# Fitting a Nanobody to a Carbohydrate-Binding Domain

An arginine stands among acidic neighbors in a surface loop of a carbohydrate-binding domain-containing protein from Paenibacillus. This loop, with nearby loops and strands, formed the site for a 113-residue nanobody. All structures and outcomes described here came from computational prediction of the interface, and none was measured.

Target sequence: MSNDETKYVYRCGYEAGPDIRWDEVEPVGLSDTATGEAPRLSTIVRMRRSEAYVHVRFECEDDHVVATYENRDDPIYEEDVVEIFIDTAGEGTSYREYEFSPRGVIFDALIAKAPGQGPKVDTSWDDEGLLLRIERPNERLTVYDIALPIASMERPPEPGTTWRMNVYRIDDDKDGRRHFWAWSPTGAVNFHVPEKFGTVVFV

Starting nanobody: QVQLQESGGGLVQAGGSLRLSCAASGNGFDLSRMGWYRQAPGKEREFVAAIHIGKPTKYADSVKGRFTISRDNAKNTVYLQMNSLKPEDTAVYYCASRGLRYWGQGTQVTVSS

Backbone model:
């Protein structure tokens, strides 16, 4: 079990909603998923807990948007997407996968992962209380505001609780090249590496 | 483009009943998953009820046993029957579809004591 690289730790504070003062929230950036090298475009992620939600905000520098899918659970990971993976128990065997396209399409699934095997994906699960708002203040910025309902969490984020989490972005550039970015690099072009997730500490 | 239109809100006394409607229209609309949400002043929007073709209906704990979500496929309409209303049910009620991509404008429900 490789879960104690302390480099990727986020302290998630509390703020009563519905409006989060995001400019006061500590940011983290994404880097190349495989190498940890600087990405060509900036992605800033901020997290805050409210009474009912864990709020995750992606602020994505963006110069070319590829988003053609329209339906829930379409394979949006083939195009521009931001992603959140959550293992509330921290055991590396069961976690949630959320994906959000620039058009507001949601993919949500429960993942079961046995050691040495690929993930088993259950798309029949939907996180019913989830909220999503996407804004494009200008042609160079896409902002995702995501609210993940606490009521649906197996292990609620009480003060002192830790979750293993990662956040990712897939960027299709104008030349058709795909770029894969992570908060906690996994060492490969593979997001399903729960032993490489970071740690979110709820305070 | 999908359009959702809520109706049926209003003022009601505690213990009373209301029936909300959400009429859906638009080309390419996915009707398999619909839900009701509500937002009280100064509070975060919260889940109320969901209906999925082929799955059991789901309810927030605070409304379970009092509210019923249903669907009329012929009318392309989703309903929320609200019984035994309490002042804490006062909120703007929204319907949503397609994984929360589309929202109605909301309808006000006010429950007086």
């Amino acid at each position: 079990m490789s879960n104690d690289e302390t480099k990727y730790v986020y302290r998630c504070g509390y703020e009563a909603g519905p409006d989060i003062r995001w400019d006061e929230v500590e940011p983290v950036g994404l880097s190349d998923t495989a190498t940890g090298e600087a990405p060509r475009l900036s992605t800033i992620v901020r997290m805050r807990r409210s009474e009912a939600y864990v709020h995750v905000r992606f602020e994505c520098e963006d110069d070319h948007v590829v988003a053609t899918y329209e339906n829930r659970d379409d394979p949006i990971y083939e195009e521009d997407v931001v992603e959140i993976f959550i293992d509330t128990a921290g055991e590396g065997t069961s976690y949630r996968e959320y994906e959000f396209s620039p058009r507001g399409v949601i993919f949500d699934a429960l993942i079961a992962k046995a050691p040495g095997q690929g993930p088993k994906v259950d798309t029949s699960w939907d996180d019913e209380g989830l909220l999503l708002r996407i804004e494009r203040p200008n042609e160079r910025l896409t902002v995702y505001d995501i609210a993940l309902p606490i009521a649906s969490m197996e292990r609620p984020p009480e003060p002192g609780t830790t979750w293993r989490m990662n956040v990712y972005r897939i960027d299709d550039d104008k030349d058709g090249r795909r770029h894969f970015w992570a908060w906690s690099p996994t060492g490969a072009v593979n997001f399903h590496v729960p032993e490489k997730f970071g740690t979110v500490v709820f305070v | 483009q999908v359009q959702l239109q809520e109706s049926g809100g209003g003022l009601v006394q505690a213990g009373g009943s209301l029936r909300l409607s959400c009429a859906a229209s638009g080309n390419g609309f996915d009707l398999s998953r619909m839900g009701w949400y509500r937002q009280a002043p100064g509070k975060e929007r919260e889940f109320v009820a969901a209906i999925h073709i082929g799955k059991p209906t789901k309810y927030a704990d605070s409304v379970k046993g009092r509210f019923t979500i249903s669907r009329d496929n012929a009318k392309n309409t989703v309903y929320l029957q609200m019984n035994s209303l309490k002042p804490e049910d006062t909120a703007v009620y929204y319907c949503a579809s397609r994984g929360l991509r589309y929202w109605g404008q909301g309808t006000q429900v006010t429950v007086s004591s």

Residues are numbered sequentially along each chain, without an antibody numbering scheme. Each round made changes to the incumbent, the best design so far, and was judged against it.

## Round 1. Lys58Gln and Arg98Tyr

For the Lys58Gln and Arg98Tyr variant, the predicted strength of binding shrank. In the starting design, Lys58 in CDR2 had rested against target Glu128, and Arg98 in CDR3 had formed a salt bridge with target Glu70. The variant could not be placed reliably on the target. Removing two positive charges beside glutamates plausibly cost attraction, and the starting design remained the incumbent.

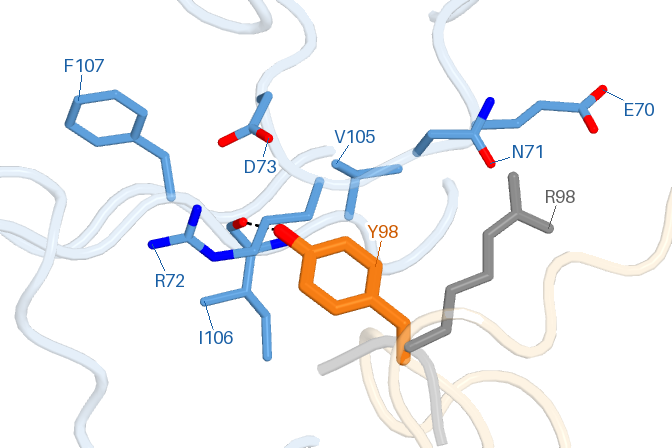
Arg98Tyr is shown near target Glu70, Arg72 and Ile106, with the old side chain gray, the new one orange and target residues blue. Here and below, any dashes link polar atoms that lie close in one sampled model; the text counts only contacts that most of the models share.

## Round 2. Arg33Gln and Leu100Asp

The mutant carrying Arg33Gln and Leu100Asp was classified as reducing predicted affinity. Arg33 in CDR1 had made a salt bridge with target Asp126, despite lying near the like charge of target Arg72. Leu100 in CDR3 had leaned on target Leu131. Glutamine cannot form an ion pair, and aspartate is a poor partner for leucine, so either change could have contributed. No dependable pose emerged, and both were dropped.

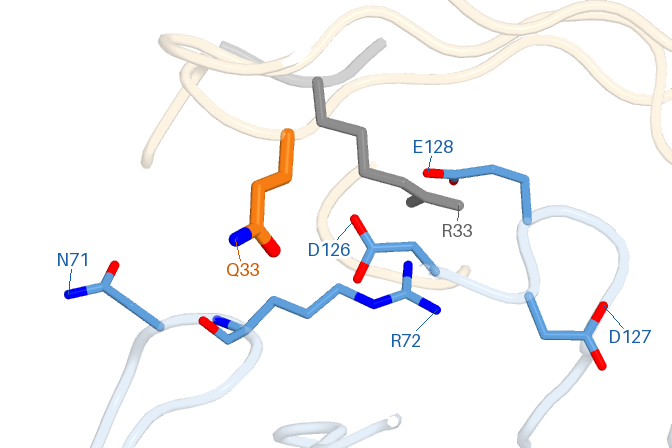
Arg33Gln is shown with target Arg72, Asp126 and Glu128.

## Round 3. Ala50Lys and Arg101Gln

Binding was evaluated for Ala50Lys with Arg101Gln, which hurt it in the prediction. Ala50 in CDR2 had sat against target Glu128, while Arg101 in CDR3 had hydrogen-bonded to the backbone of target Arg103, close to that residue's positive charge. The variant's position was uncertain. Lysine complements glutamate in charge but may have been too long for the space an alanine had filled. The incumbent stayed.

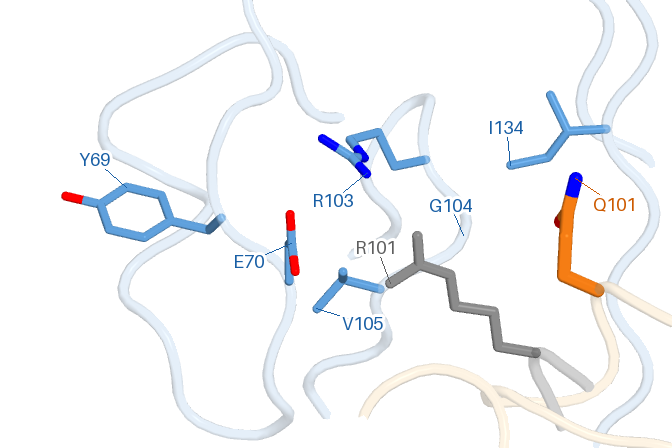
Arg101Gln is shown with target Glu70, Arg103 and Gly104.

## Round 4. Lys55Phe and Gly99Glu

Against the incumbent, Lys55Phe with Gly99Glu likely lost on predicted binding. Lys55 in CDR2 had hydrogen-bonded to the backbone of target Ser124 and paired with target Asp126, neither of which a phenylalanine side chain can do. Gly99 in CDR3 had only grazed target Arg72 and Ile106. With no trustworthy model of the new complex, the two effects could not be separated, and neither change was kept.

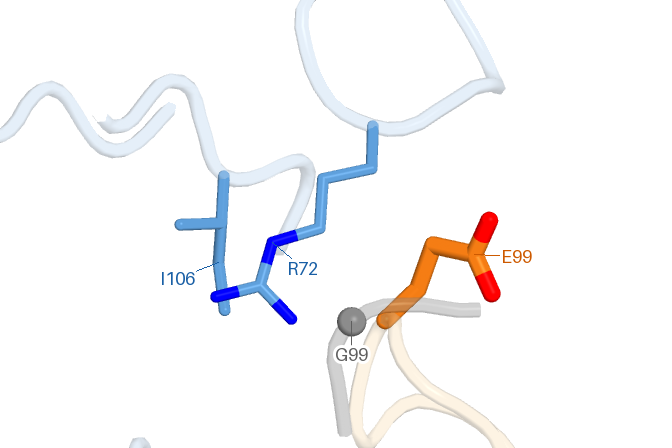
Gly99Glu is shown with target Arg72 and Ile106.

## Round 5. Arg33Glu and Gly99Thr

Arg33Glu and Gly99Thr left the nanobody a weaker predicted binder. Reversing the charge at position 33 might have suited target Arg72, but it replaced the salt-bridge partner of target Asp126 with another acid. Threonine added a branched side chain where glycine had lightly met target Arg72 and Ile106. The variant found no convincing pose and was set aside.

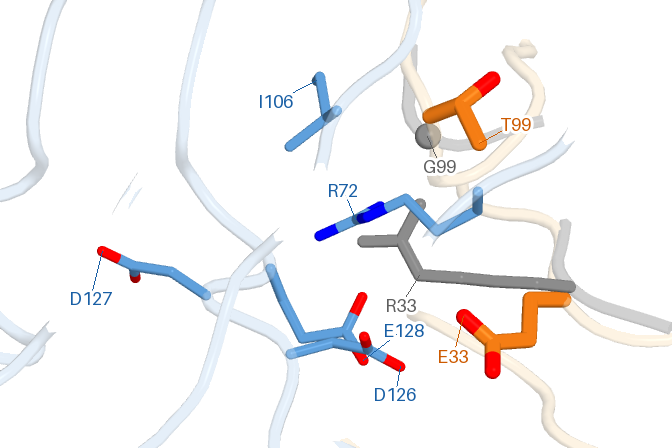
Gly99Thr and Arg33Glu are laid onto the earlier design's pose, beside target Arg72, Ile106 and Asp126.

## Round 6. Arg33Asn and Leu100Lys

With Arg33Asn and Leu100Lys, the computed strength of binding fell. Short, neutral asparagine could not reproduce the ion pair with target Asp126, and lysine brought a charge to the position that had touched target Leu131. The modelled placement was unreliable, so these remained only possible causes. The incumbent was unchanged.

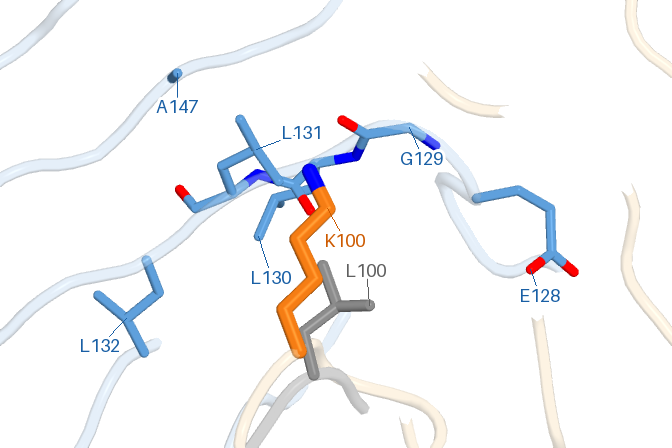
Leu100Lys is laid onto the earlier design's pose, beside target Glu128, Leu130 and Leu131.

## Round 7. Arg33His and Leu100Asp

The combination of Arg33His and Leu100Asp was predicted to be affinity-reducing. Histidine is shorter than arginine and mostly uncharged at neutral pH, making it a doubtful partner for target Asp126. Aspartate again replaced the leucine that had met target Leu131. As in round 2, no clear binding mode appeared and the pair was discarded.

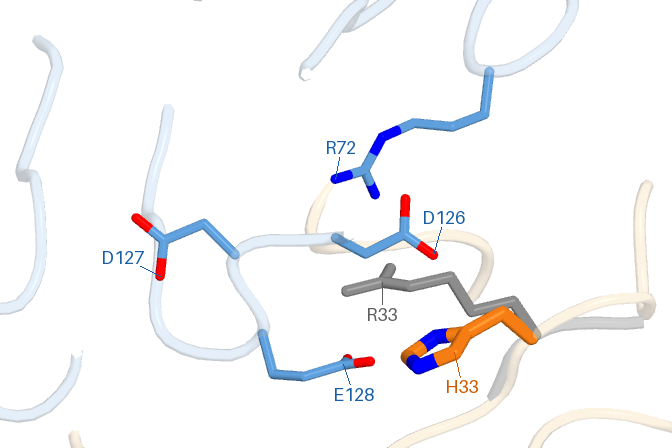
Arg33His is laid onto the earlier design's pose, beside target Arg72, Asp126 and Glu128.

## Round 8. His52Phe and Arg98Ala

When His52Phe and Arg98Ala were evaluated together, they hurt modelled binding. His52 in CDR2 had both packed against and hydrogen-bonded to target Glu128. Phenylalanine kept a ring but lacked the polar nitrogens, while alanine gave up the salt bridge from binder position 98 to target Glu70. Losing these polar partners may explain why the pose was unresolved. Neither change was carried forward.

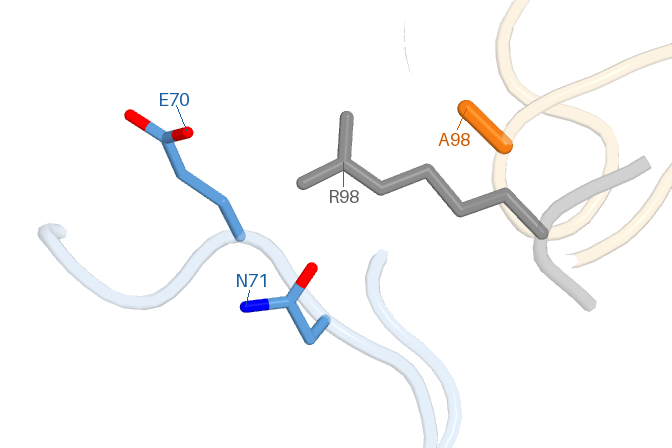
Arg98Ala is shown with target Glu70 and Asn71.

## Round 9. Arg33Lys and Leu100Glu

Set against the incumbent, Arg33Lys with Leu100Glu was the likely loser in computed binding. Lysine preserved the charge that had paired with target Asp126, yet the variant still could not be positioned with confidence. Arginine's broad guanidinium group may have mattered, or glutamate may have been unwelcome beside target Leu131. Every change at binder position 33 had come with a charged residue at 100, so the explanations could not be distinguished. The incumbent held.

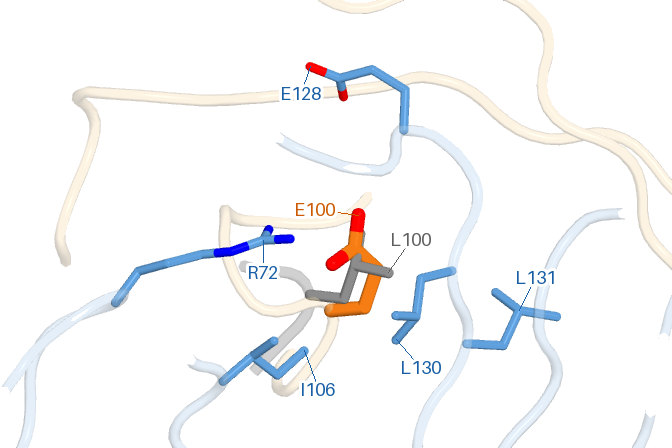
Leu100Glu is shown with target Arg72, Glu128 and Leu131.

## Round 10. Phe29Asn and Gly99Asn

Phe29Asn and Gly99Asn made the nanobody a stronger predicted binder. Phe29 in CDR1 had made no consistent contact, and its replacement only brushed target Asn71. Where Gly99 had skimmed target Arg72 and Ile106, Asn99 packed against target Val105 and Ile106 and hydrogen-bonded to the Ile106 backbone.

A small amide is well suited to pairing with exposed backbone, so the contacts pointed toward position 99, although neither change was tested alone. Glutamate and threonine there had appeared in losing pairs, suggesting that added bulk was not enough. This variant became the incumbent.

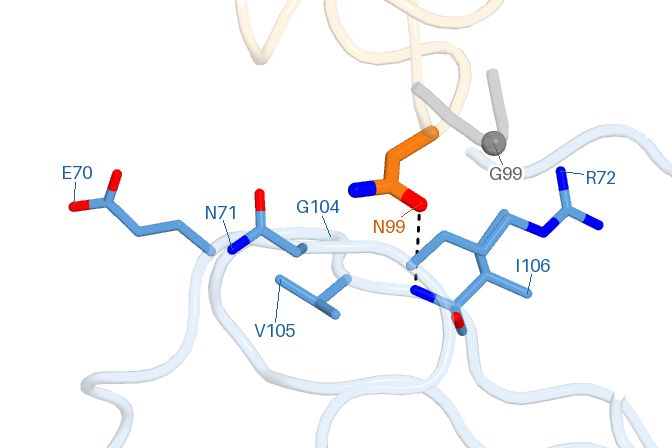
Gly99Asn is shown with target Asn71, Arg72, Val105 and Ile106.

## Round 11. Leu100Phe and Arg101Glu

For the Leu100Phe and Arg101Glu variant, the predicted strength of binding grew greatly. Arg101 had hydrogen-bonded to the backbone of target Arg103, whereas Glu101 formed a salt bridge with target Arg72 and lay against target Ile106. Phe100 abandoned leucine's contact with target Leu131 and made only glancing contact with target Glu70 and Asn71.

The surrounding interface shifted too. Binder Arg33 gained a salt bridge with target Asp73, Ala50 gained packing on target Glu128, and His52 a hydrogen bond to target Asp126. Binder Arg98 lost a hydrogen bond to the target Glu70 backbone, and Asn99 lost its packing on target Val105 and Ile106. The gain probably reflected a reseating of CDR3, with an acid now complementing the target's arginine. Both changes entered the incumbent.

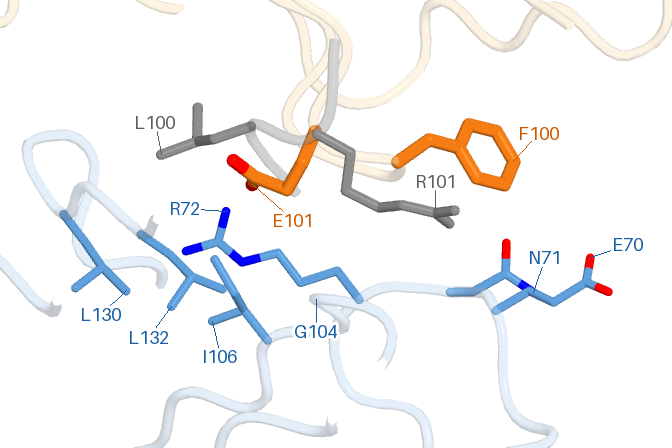
Arg101Glu and Leu100Phe are shown with target Glu70, Asn71, Arg72 and Ile106.

## Round 12. Arg98Tyr and Asn99Gly

The mutant with Arg98Tyr and Asn99Gly was classified as strongly reducing predicted affinity. In the incumbent, Arg98 had hydrogen-bonded to the backbone of target Glu128 and Leu130, and through its own backbone to target Arg72, despite their like charges. Asn99 had hydrogen-bonded to target Asn71 and to the Arg72 backbone. The two residues thus tied CDR3 to two target loops. The variant had no credible pose, presumably because that network was disrupted, and it was dropped.

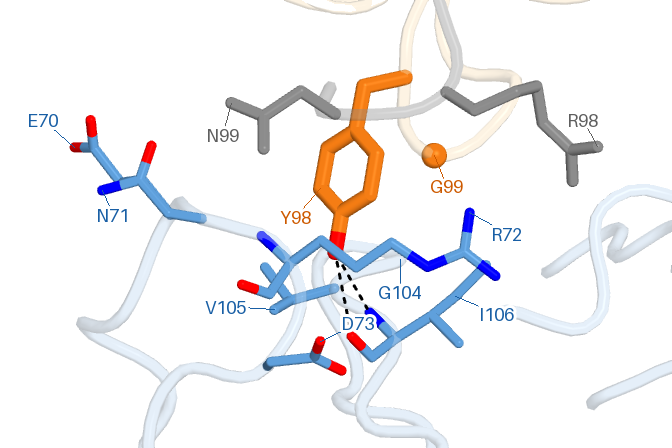
Arg98Tyr and Asn99Gly are shown with target Asn71, Arg72 and Asp73.

## Round 13. His52Lys and Phe100Gly

Binding was evaluated for His52Lys with Phe100Gly, which helped it in the prediction. His52 had hydrogen-bonded to target Asp126 and Glu128. Lys52 gave up the bond to Glu128 but kept the packing on Asp126, formed a salt bridge with it, and reached the backbone of target Ser124, a bond that binder Lys55 relinquished. Binder Arg33 also settled against Asp126, while Asn99 lost a hydrogen bond to the target Arg72 backbone.

A full positive charge plausibly suited this acidic loop better than histidine did. Gly100 still skirted target Glu70, suggesting that the phenyl ring had contributed little. The pair was adopted as the incumbent.

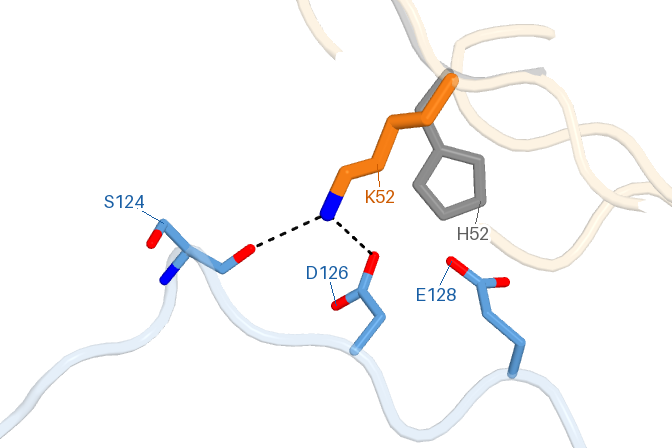
His52Lys is shown with target Ser124, Asp126 and Glu128.

## Round 14. Lys55Thr and Glu101Asp

Against the incumbent, Lys55Thr with Glu101Asp likely tied on predicted binding. Lys55 had by then retained only a faint contact with target Ser124, and Thr55 made no steady contact. The shorter Asp101 lost the salt bridge to target Arg72 and the packing on Ile106, merely approaching target Gly104, Ile106 and Leu132. The contacts did not explain why this cost so little, but the tie cautioned against crediting round 11 to that salt bridge alone. The incumbent was retained.

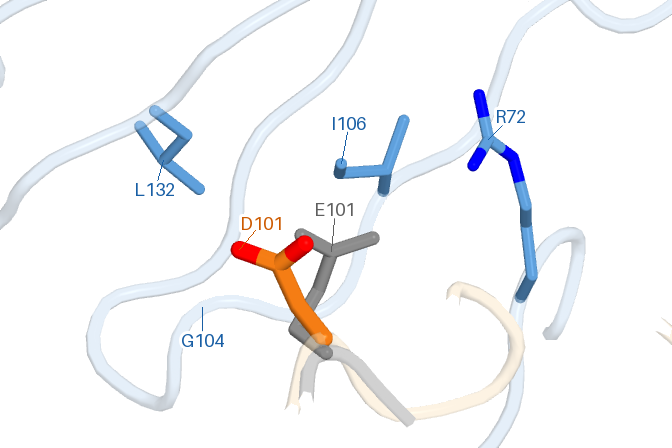
Glu101Asp is shown with target Arg72, Gly104, Ile106 and Leu132.

## Round 15. Ala50Leu and Arg98Pro

Ala50Leu and Arg98Pro left the nanobody a far weaker predicted binder, with no well-defined pose. Leucine may have crowded target Glu128, where alanine had fitted. Proline removed the side chain that had reached the backbone of target Glu128 and Leu130. It also lacks a backbone NH and restricts loop shape, which could have disturbed the bond to target Arg72. Neither change was kept.

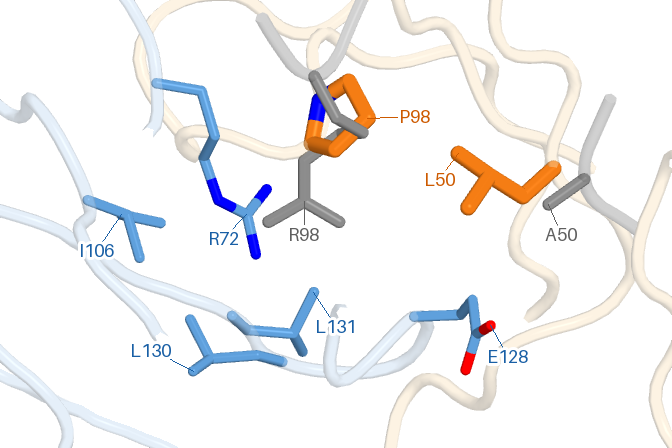
Arg98Pro and Ala50Leu are shown with target Arg72, Glu128 and Leu130.

## The resulting design

The best design was that of round 13, which differed from the start by Phe29Asn, His52Lys, Gly99Asn, Leu100Gly and Arg101Glu. Its interface was modelled with confidence, and its predicted binding was far better than that of the starting nanobody.

Final nanobody: QVQLQESGGGLVQAGGSLRLSCAASGNGNDLSRMGWYRQAPGKEREFVAAIKIGKPTKYADSVKGRFTISRDNAKNTVYLQMNSLKPEDTAVYYCASRNGEYWGQGTQVTVSS

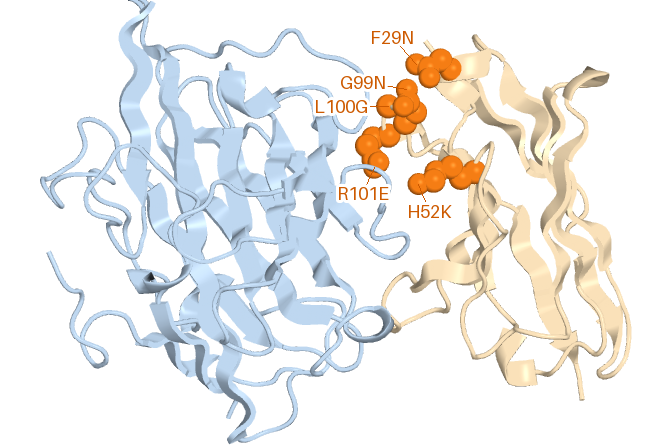
The final complex is shown with the target pale blue, the binder pale orange and the side chains that differ from the start as orange spheres.

## What the predictions favored

The predictions favored positive side chains facing the target's acids: binder Arg33 at Asp73 and Asp126, Lys52 at Asp126, and Lys58 at Glu128, with a small Ala50 alongside. In CDR3 they favored Arg98 for bonding to the target backbone, Asn99 for target Asn71 and Arg72, and an acid at 101, where glutamate reached target Arg72 and aspartate did about as well. Position 100 needed no side chain, and position 55 tolerated threonine once Lys52 was present.

The untested framework contacts supplied the rest of the interface. Binder Tyr37, Arg45 and Trp103 packed around target Leu131, Phe47 covered target Glu128 and Gly129, and Glu44 hydrogen-bonded to target Ser50, Ala52 and His55.

The predictions argued against replacing binder Arg33 or Arg98, enlarging Ala50, placing a charge at 100, or putting phenylalanine at 52 or 55. Because every change was made in a pair, each of these cautions rested on combinations and could not be assigned firmly to one residue.